A binder to the phosphopantetheine attachment domain protein from Burkholderia faces a mixed chemical problem. The site is largely helical, and its exposed nonpolar side chains lie among acidic and basic ones. A partner must cover the nonpolar surface while leaving the neighboring charges paired or in contact with water.

The target sequence is: MTATPTTSGLTRARFLADVASAARVDVSALSDGLAPFEAGLDSLRLLVLIDGWRKVGVELGFGELAERRTLGDWWALIEARGRGGA

The starting minibinder, 75 residues long, is: SNPGGKIIVRVKDDYLIVFKREDDRVDEKGRPLYLVVSENFDPKTKKFVPNEEEKVRMTEERALELANQLIDFLQ

The predicted pose of the binder on its target:
Amino acid sequence: MTATPTTSGLTRARFLADVASAARVDVSALSDGLAPFEAGLDSLRLLVLIDGWRKVGVELGFGELAERRTLGDWWALIEARGRGGA
Amino acid sequence: SNPGGKIIVRVKDDYLIVFKREDDRVDEKGRPLYLVVSENFDPKTKKFVPNEEEKVRMTEERALELANQLIDFLQ
């Protein structure tokens, strides 16, 4: 997967790093079944993630992420949005 | 809208997110910036205290959009 040409400005590695930083956990604690709000993410930090991801071309709403419980569901949404831009 | 430049969202009894227009800051296109900061209630002083290390800036349009999304979700 080294060459992700133009589908998204947000790689899975960067997504996981961003969530880990925002939730103040090691990235090794993250899995697709993990619920970010249960792991320490709060509402301000989610707003920060959303704003930062928009700057790299991924548009997400607060409610869209908050109503999805798991990190795997978040990534699936992000992939769908990045592909729509290509 | 003309909110007086400040929106306070009560996320929990002891936790606020404040969206405040900065009078003297603009983005690269001259549009006003908003400062977004969380505040925690300090029971000893009975005041909400901003988390200055966590503040974020964004455009007015973005701040109002996100504040409305947050308010809608919390209701």

All structures and binding effects here are model predictions, so experiments might show something different.

In the starting complex, binder strand 2 places Ile17 against target Ser43, Leu44 and Leu47, and Phe19 against target Leu47. Strand 5 reaches target Val48 and Asp51, while a loop supplies a negative charge to target Arg24 and Arg45. Binder helix 1 covers the surface from target Asp51 to target Phe62 and Ala66. Every replacement below is made in the binder, on the best design so far.

## Design 1: Phe19Asn + Met58Lys + Arg62Tyr

The predicted effect of Phe19Asn + Met58Lys + Arg62Tyr on binding is strongly detrimental. Originally, binder Phe19 covers target Leu47, Met58 on strand 5 rests against target Asp51, and Arg62 on helix 1 forms a salt bridge with that aspartate. The variant cannot be placed reliably on the target. Losing both nonpolar cover and an ion pair is a plausible cause, though the individual effects cannot be separated.

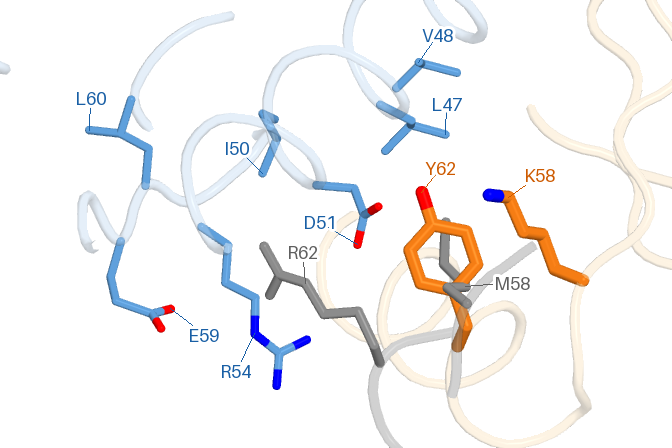
Arg62Tyr and Met58Lys near target Leu47, Asp51 and Arg54, with old side chains gray, new ones orange and target residues blue. Dashes in these pictures mark polar contacts in a single prediction; a bond that most other predictions lack is treated as absent in the text.

## Design 2: Gln69Ser

In silico, the affinity of the Gln69Ser variant declines relative to the starting design. Binder Gln69, on helix 1, makes a hydrogen bond to the backbone of target Phe62. Serine can also form hydrogen bonds, but its shorter side chain may not span the gap. Its actual contacts are uncertain.

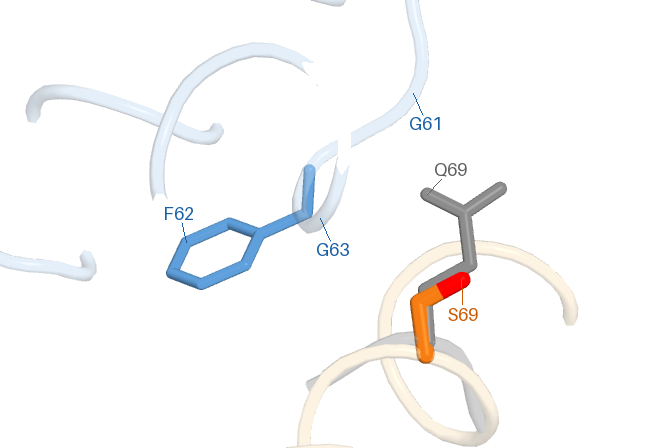
Gln69Ser, overlaid on the earlier pose, beside target Gly61, Phe62 and Gly63.

## Design 3: Gln69His + Leu70Ala + Phe73Trp

When modeled, Gln69His + Leu70Ala + Phe73Trp appears to impair binding severely. All three original helix residues meet target Phe62, and binder Phe73 also lies against target Gly63 and Ala66. No dependable bound structure emerges. Alanine removes bulk, tryptophan adds it, and histidine changes the hydrogen bond geometry, so together they probably spoil a close fit.

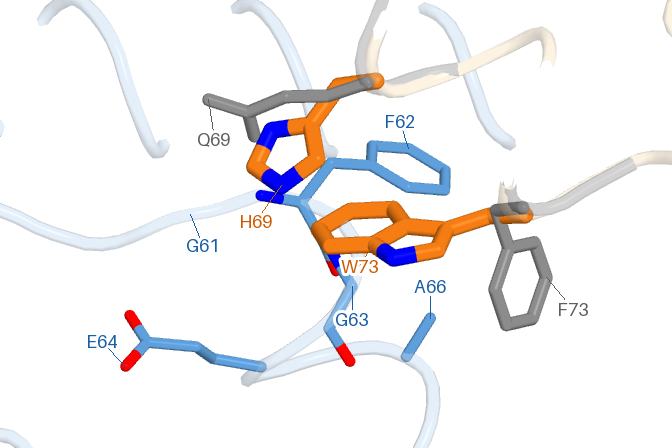
Phe73Trp and Gln69His, superimposed on the earlier pose, with target Phe62, Gly63 and Ala66.

## Design 4: Phe73Pro

Predicted binding by the Phe73Pro variant trails far behind that of the starting design. The replacement removes the ring that lies against target Phe62, Gly63 and Ala66. Proline also lacks a backbone amide hydrogen and may distort the end of helix 1. With the new arrangement unresolved, either effect could be responsible.

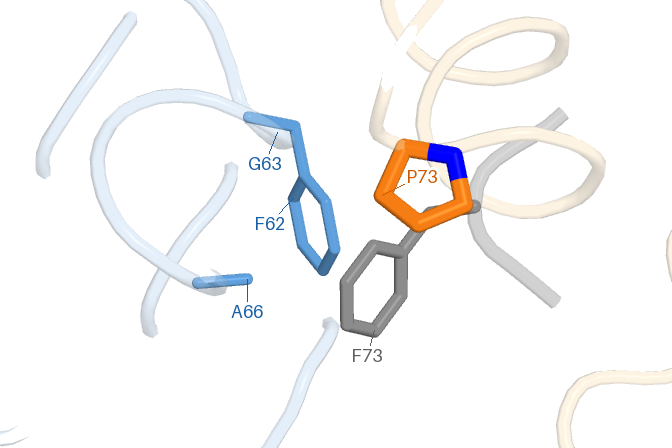
Phe73Pro, laid onto the earlier pose, facing target Phe62, Gly63 and Ala66.

## Design 5: Arg62Ala + Leu66Ser + Leu70Ala

The computed affinity of the Arg62Ala + Leu66Ser + Leu70Ala variant comes out behind that of the starting design. These replacements shorten the helix 1 side chains that meet target Asp51, Leu47 and Phe62, respectively. Small residues would be expected to forfeit the salt bridge and leave nonpolar surface exposed, although the variant's position is too uncertain to confirm this.

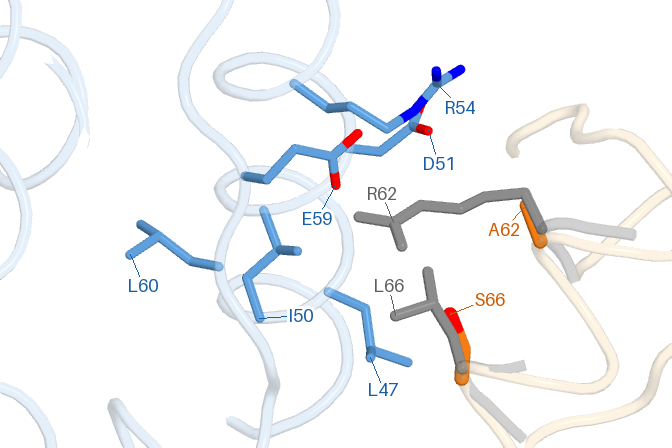
Leu66Ser and Arg62Ala, overlaid on the earlier pose, near target Leu47, Asp51 and Arg54.

## Design 6: Arg62Lys + Leu66Met + Phe73Ser

With Arg62Lys + Leu66Met + Phe73Ser on the binder, predicted binding is sharply down. Lysine keeps the positive charge that pairs with target Asp51, and methionine keeps the nonpolar character suited to target Leu47, but both change shape. Serine gives up the aromatic contact with target Phe62. The complex is poorly defined, and any of these changes may contribute.

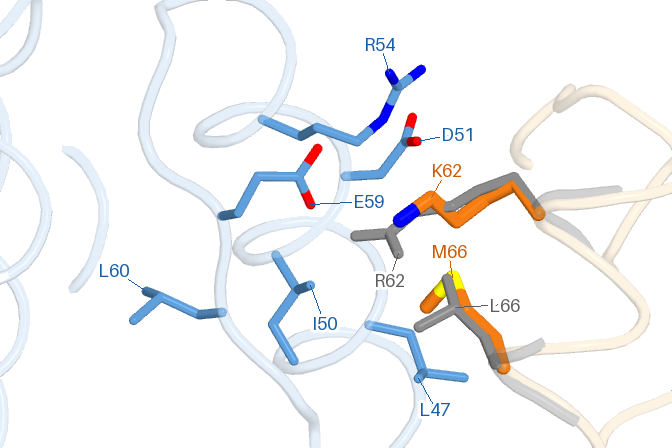
Arg62Lys and Leu66Met, placed on the earlier pose, with target Leu47, Ile50 and Asp51.

## Design 7: Arg62Tyr + Gln69Tyr

The modeled effect of Arg62Tyr + Gln69Tyr is highly unfavorable. The original side chains make polar contacts with target Asp51 and the backbone of target Phe62, while those of the tyrosines cannot be assigned. A neutral phenol cannot replace a salt bridge, and its rigid ring holds the hydroxyl far from the main chain, so both contacts are probably disturbed.

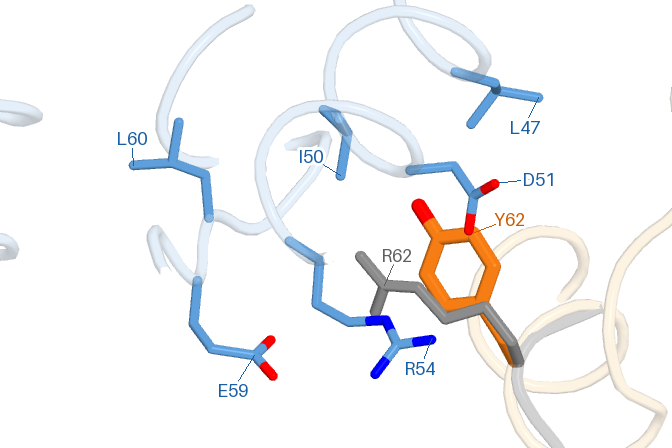
Arg62Tyr, superimposed on the earlier pose, near target Asp51, Arg54 and Glu59.

## Design 8: Tyr15Thr + Gln69Glu

In silico, affinity falls for the Tyr15Thr + Gln69Glu variant. Binder Tyr15, on strand 2, only grazes target Asp42 and Leu44, whereas Gln69 bonds to the target backbone. Glutamate has the reach of glutamine but lacks its hydrogen bond donor, which may matter here. Without a trustworthy bound structure or a separate test, a role for the tyrosine remains possible.

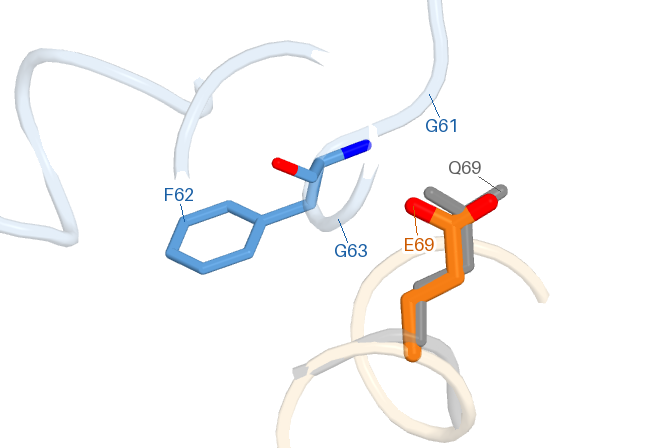
Gln69Glu, laid onto the earlier pose, beside target Gly61, Phe62 and Gly63.

## Design 9: Leu70Met + Phe73Leu

The change modeled here is Leu70Met + Phe73Leu, and it appears to weaken binding greatly. Both original residues press against target Phe62, and both replacements remain hydrophobic, yet the variant finds no well-defined position. This suggests that the patch requires a particular shape as well as nonpolar character.

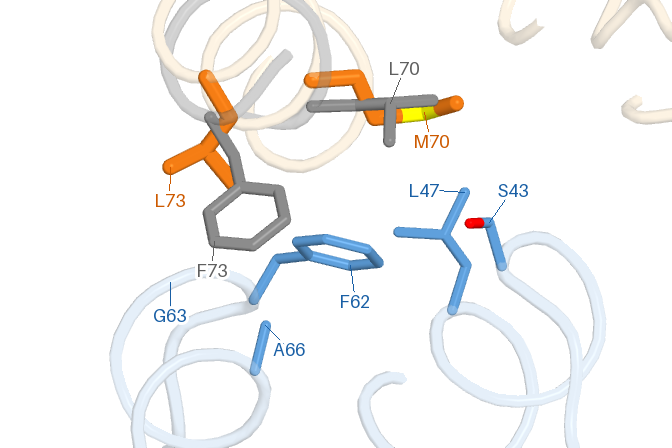
Phe73Leu and Leu70Met, overlaid on the earlier pose, with target Leu47, Phe62 and Ala66.

## Design 10: Glu54Asn + Arg62Lys

Computed binding by the Glu54Asn + Arg62Lys variant falls short of that of the starting design. Binder Glu54, in a loop, forms salt bridges with target Arg24 and Arg45, which neutral asparagine cannot retain. Lysine simultaneously alters the partner of target Asp51. The new contacts are unknown, and the loss cannot be assigned to either replacement from this pair alone.

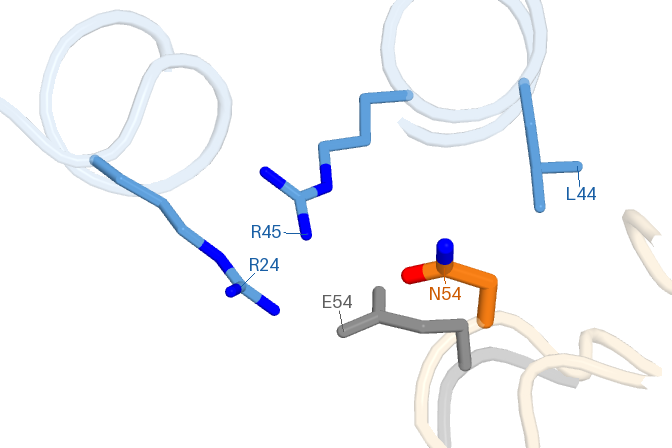
Glu54Asn, placed on the earlier pose, near target Arg24, Leu44 and Arg45.

## Design 11: Arg62Lys

Set against the starting design, the predicted affinity of the Arg62Lys variant comes out far behind. Binder Arg62 pairs with target Asp51 and lies against target Arg54 despite their like charges. Its flat guanidinium group can stack and form hydrogen bonds in ways that the amine of lysine cannot. Charge alone therefore seems insufficient, although no reliable geometry is available for the variant. The contacts do not explain why the loss is milder alongside Glu54Asn.

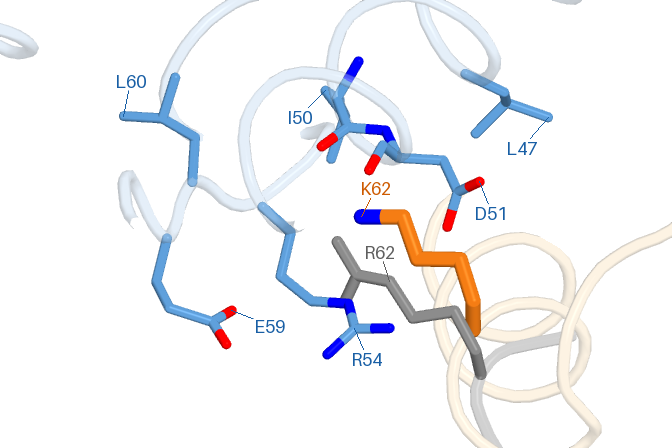
Arg62Lys, superimposed on the earlier pose, with target Asp51, Arg54 and Glu59.

## Design 12: Leu66Val

Leu66Val on the binder brings predicted binding down relative to the starting design, still the best design so far. Binder Leu66 reaches from helix 1 to target Leu47. The placement of valine is uncertain, but it is shorter, and its branched beta carbon is less suited to a helix. Either property could loosen this contact.

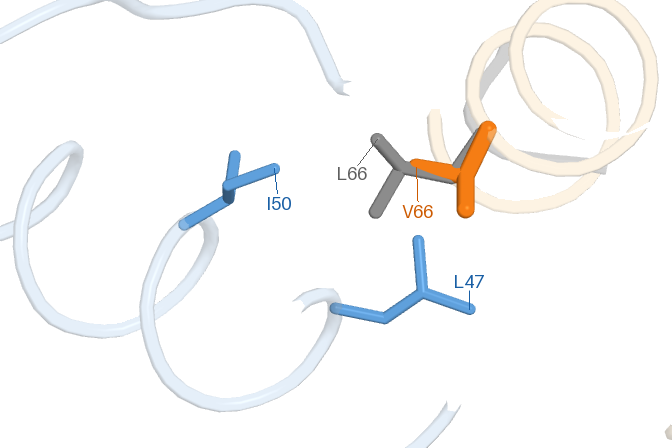
Leu66Val beside target Leu47 and Ile50.

## Design 13: Val37Thr

The predicted effect of Val37Thr on binding is favorable. This strand 3 position makes only glancing contact with target Leu44, both before and after. Threonine preserves the branched shape that suits a strand while exchanging a methyl group for a hydroxyl, but the contacts do not account for the gain. The replacement is carried forward.

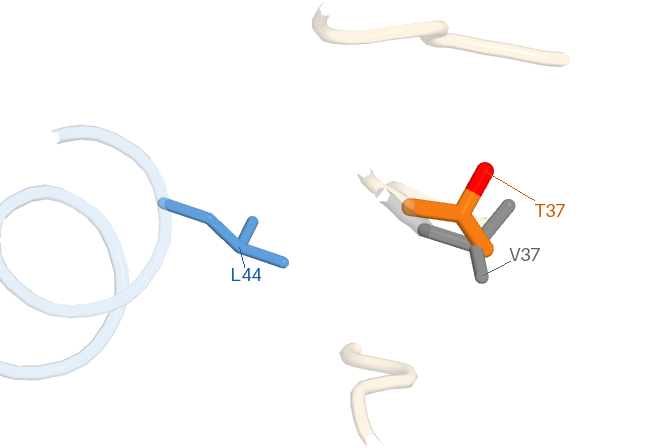
Val37Thr near target Leu44.

## Design 14: Glu54Asp + Val56Ala

In silico, the affinity of the Glu54Asp + Val56Ala variant improves over the best design so far. Binder Asp54 keeps the salt bridges with target Arg24 and Arg45 and now rests against target Leu44, although it also approaches the like charge of target Asp42. On strand 5, Ala56 merely brushes target Val48, where valine had packed. The shorter side chains may let this edge settle more comfortably, but neither can be credited alone. Both are retained with Val37Thr.

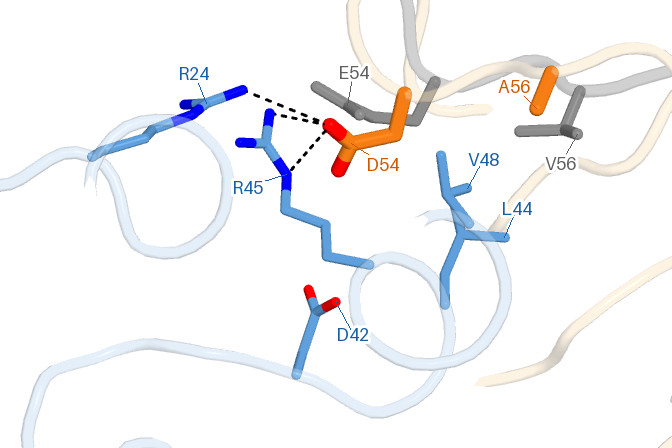
Glu54Asp and Val56Ala with target Arg24, Asp42, Leu44, Arg45 and Val48.

## Design 15: Tyr15Asn + Arg57Tyr + Leu70His

Modeling Tyr15Asn + Arg57Tyr + Leu70His suggests much poorer binding than in the best design so far. Beforehand, binder Tyr15 lightly contacts target Asp42 and Leu44, Arg57 on strand 5 has no persistent target partner, and Leu70 sits against target Phe62. The variant yields no convincing complex. A polar histidine may suit the phenylalanine poorly, but the other replacements could also contribute. None is kept.

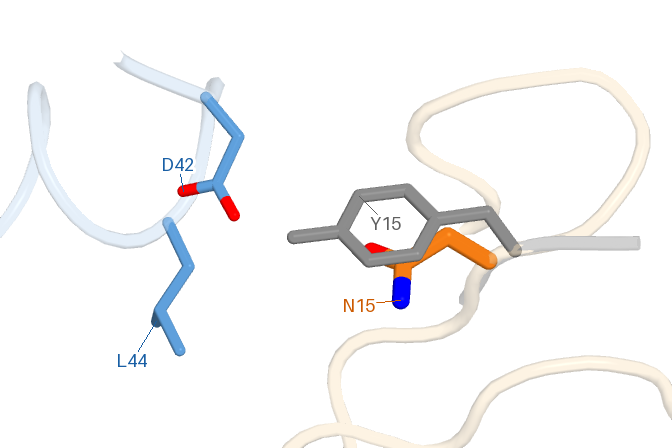
Tyr15Asn, laid onto the earlier pose, beside target Asp42 and Leu44.

## Design 16: Ile17Val + Arg25His + Lys29Asn

Predicted binding by the Ile17Val + Arg25His + Lys29Asn variant surpasses that of the best design so far. Where binder Ile17 meets target Ser43, Leu44 and Leu47, valine retains only Leu44. Elsewhere, binder Val11 gains contact with target Ser43, and binder Tyr15 gains a hydrogen bond to the backbone of target Leu44. The smaller side chain may let its neighbors approach. Binder loop positions 25 and 29 make no lasting target contact in either form, though indirect effects cannot be excluded. All three replacements are kept.

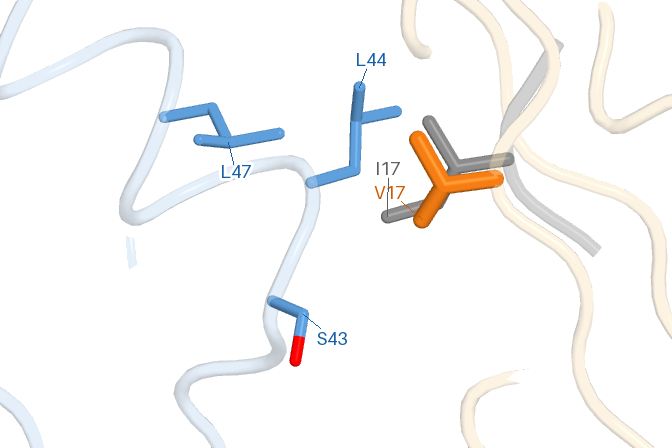
Ile17Val with target Ser43, Leu44 and Leu47.

## The resulting interface

Design 16 is the best overall, with predicted binding far better than at the start and a confidently modeled interface. It carries Ile17Val + Arg25His + Lys29Asn + Val37Thr + Glu54Asp + Val56Ala.

Its sequence is: SNPGGKIIVRVKDDYLVVFKREDDHVDENGRPLYLVTSENFDPKTKKFVPNEEDKARMTEERALELANQLIDFLQ

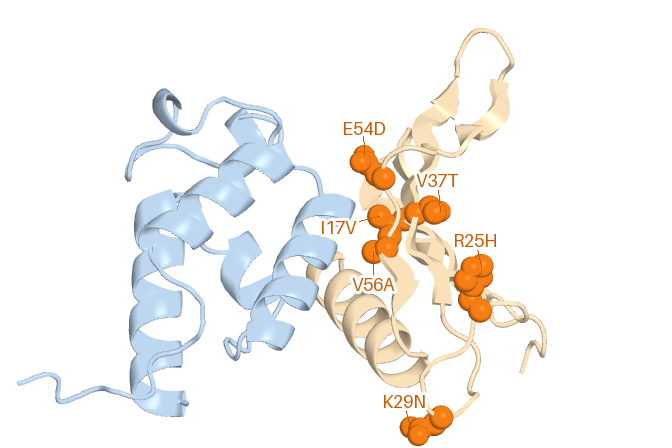
The whole final complex, with the target pale blue, the binder pale orange and side chains that differ from the start as orange spheres.

The predictions favor closely fitted nonpolar cover. Binder Phe19 and Leu66 meet target Leu47, while binder Leu70 and the ring of Phe73 meet target Phe62. Around target Leu44, they favor modest side chains: binder Val17, Val36 and Ser38 make contact, with Thr37 at the margin. Binder Val11 covers target Ser43, and alanine is accommodated at binder position 56.

Around this center, they favor specific polar partners. Binder position 62 calls for arginine, which in the final model pairs with target Asp51 and Glu59. Binder Gln69 reaches the backbone of target Phe62, and binder Tyr15 forms hydrogen bonds with target Asp42 and the Leu44 backbone. The acidic binder loop answers the target's basic patch, with Glu53 pairing with target Arg24, and Asp54 with target Arg24 and Arg45.

The clearest replacements to avoid, each modeled alone, are lysine at binder position 62, valine at 66, serine at 69 and proline at 73. Every design that alters the contact face of helix 1 is predicted to bind less well, even when charge or hydrophobicity is conserved. The predictions thus favor preserving that face and making small adjustments in the neighboring strands and loops.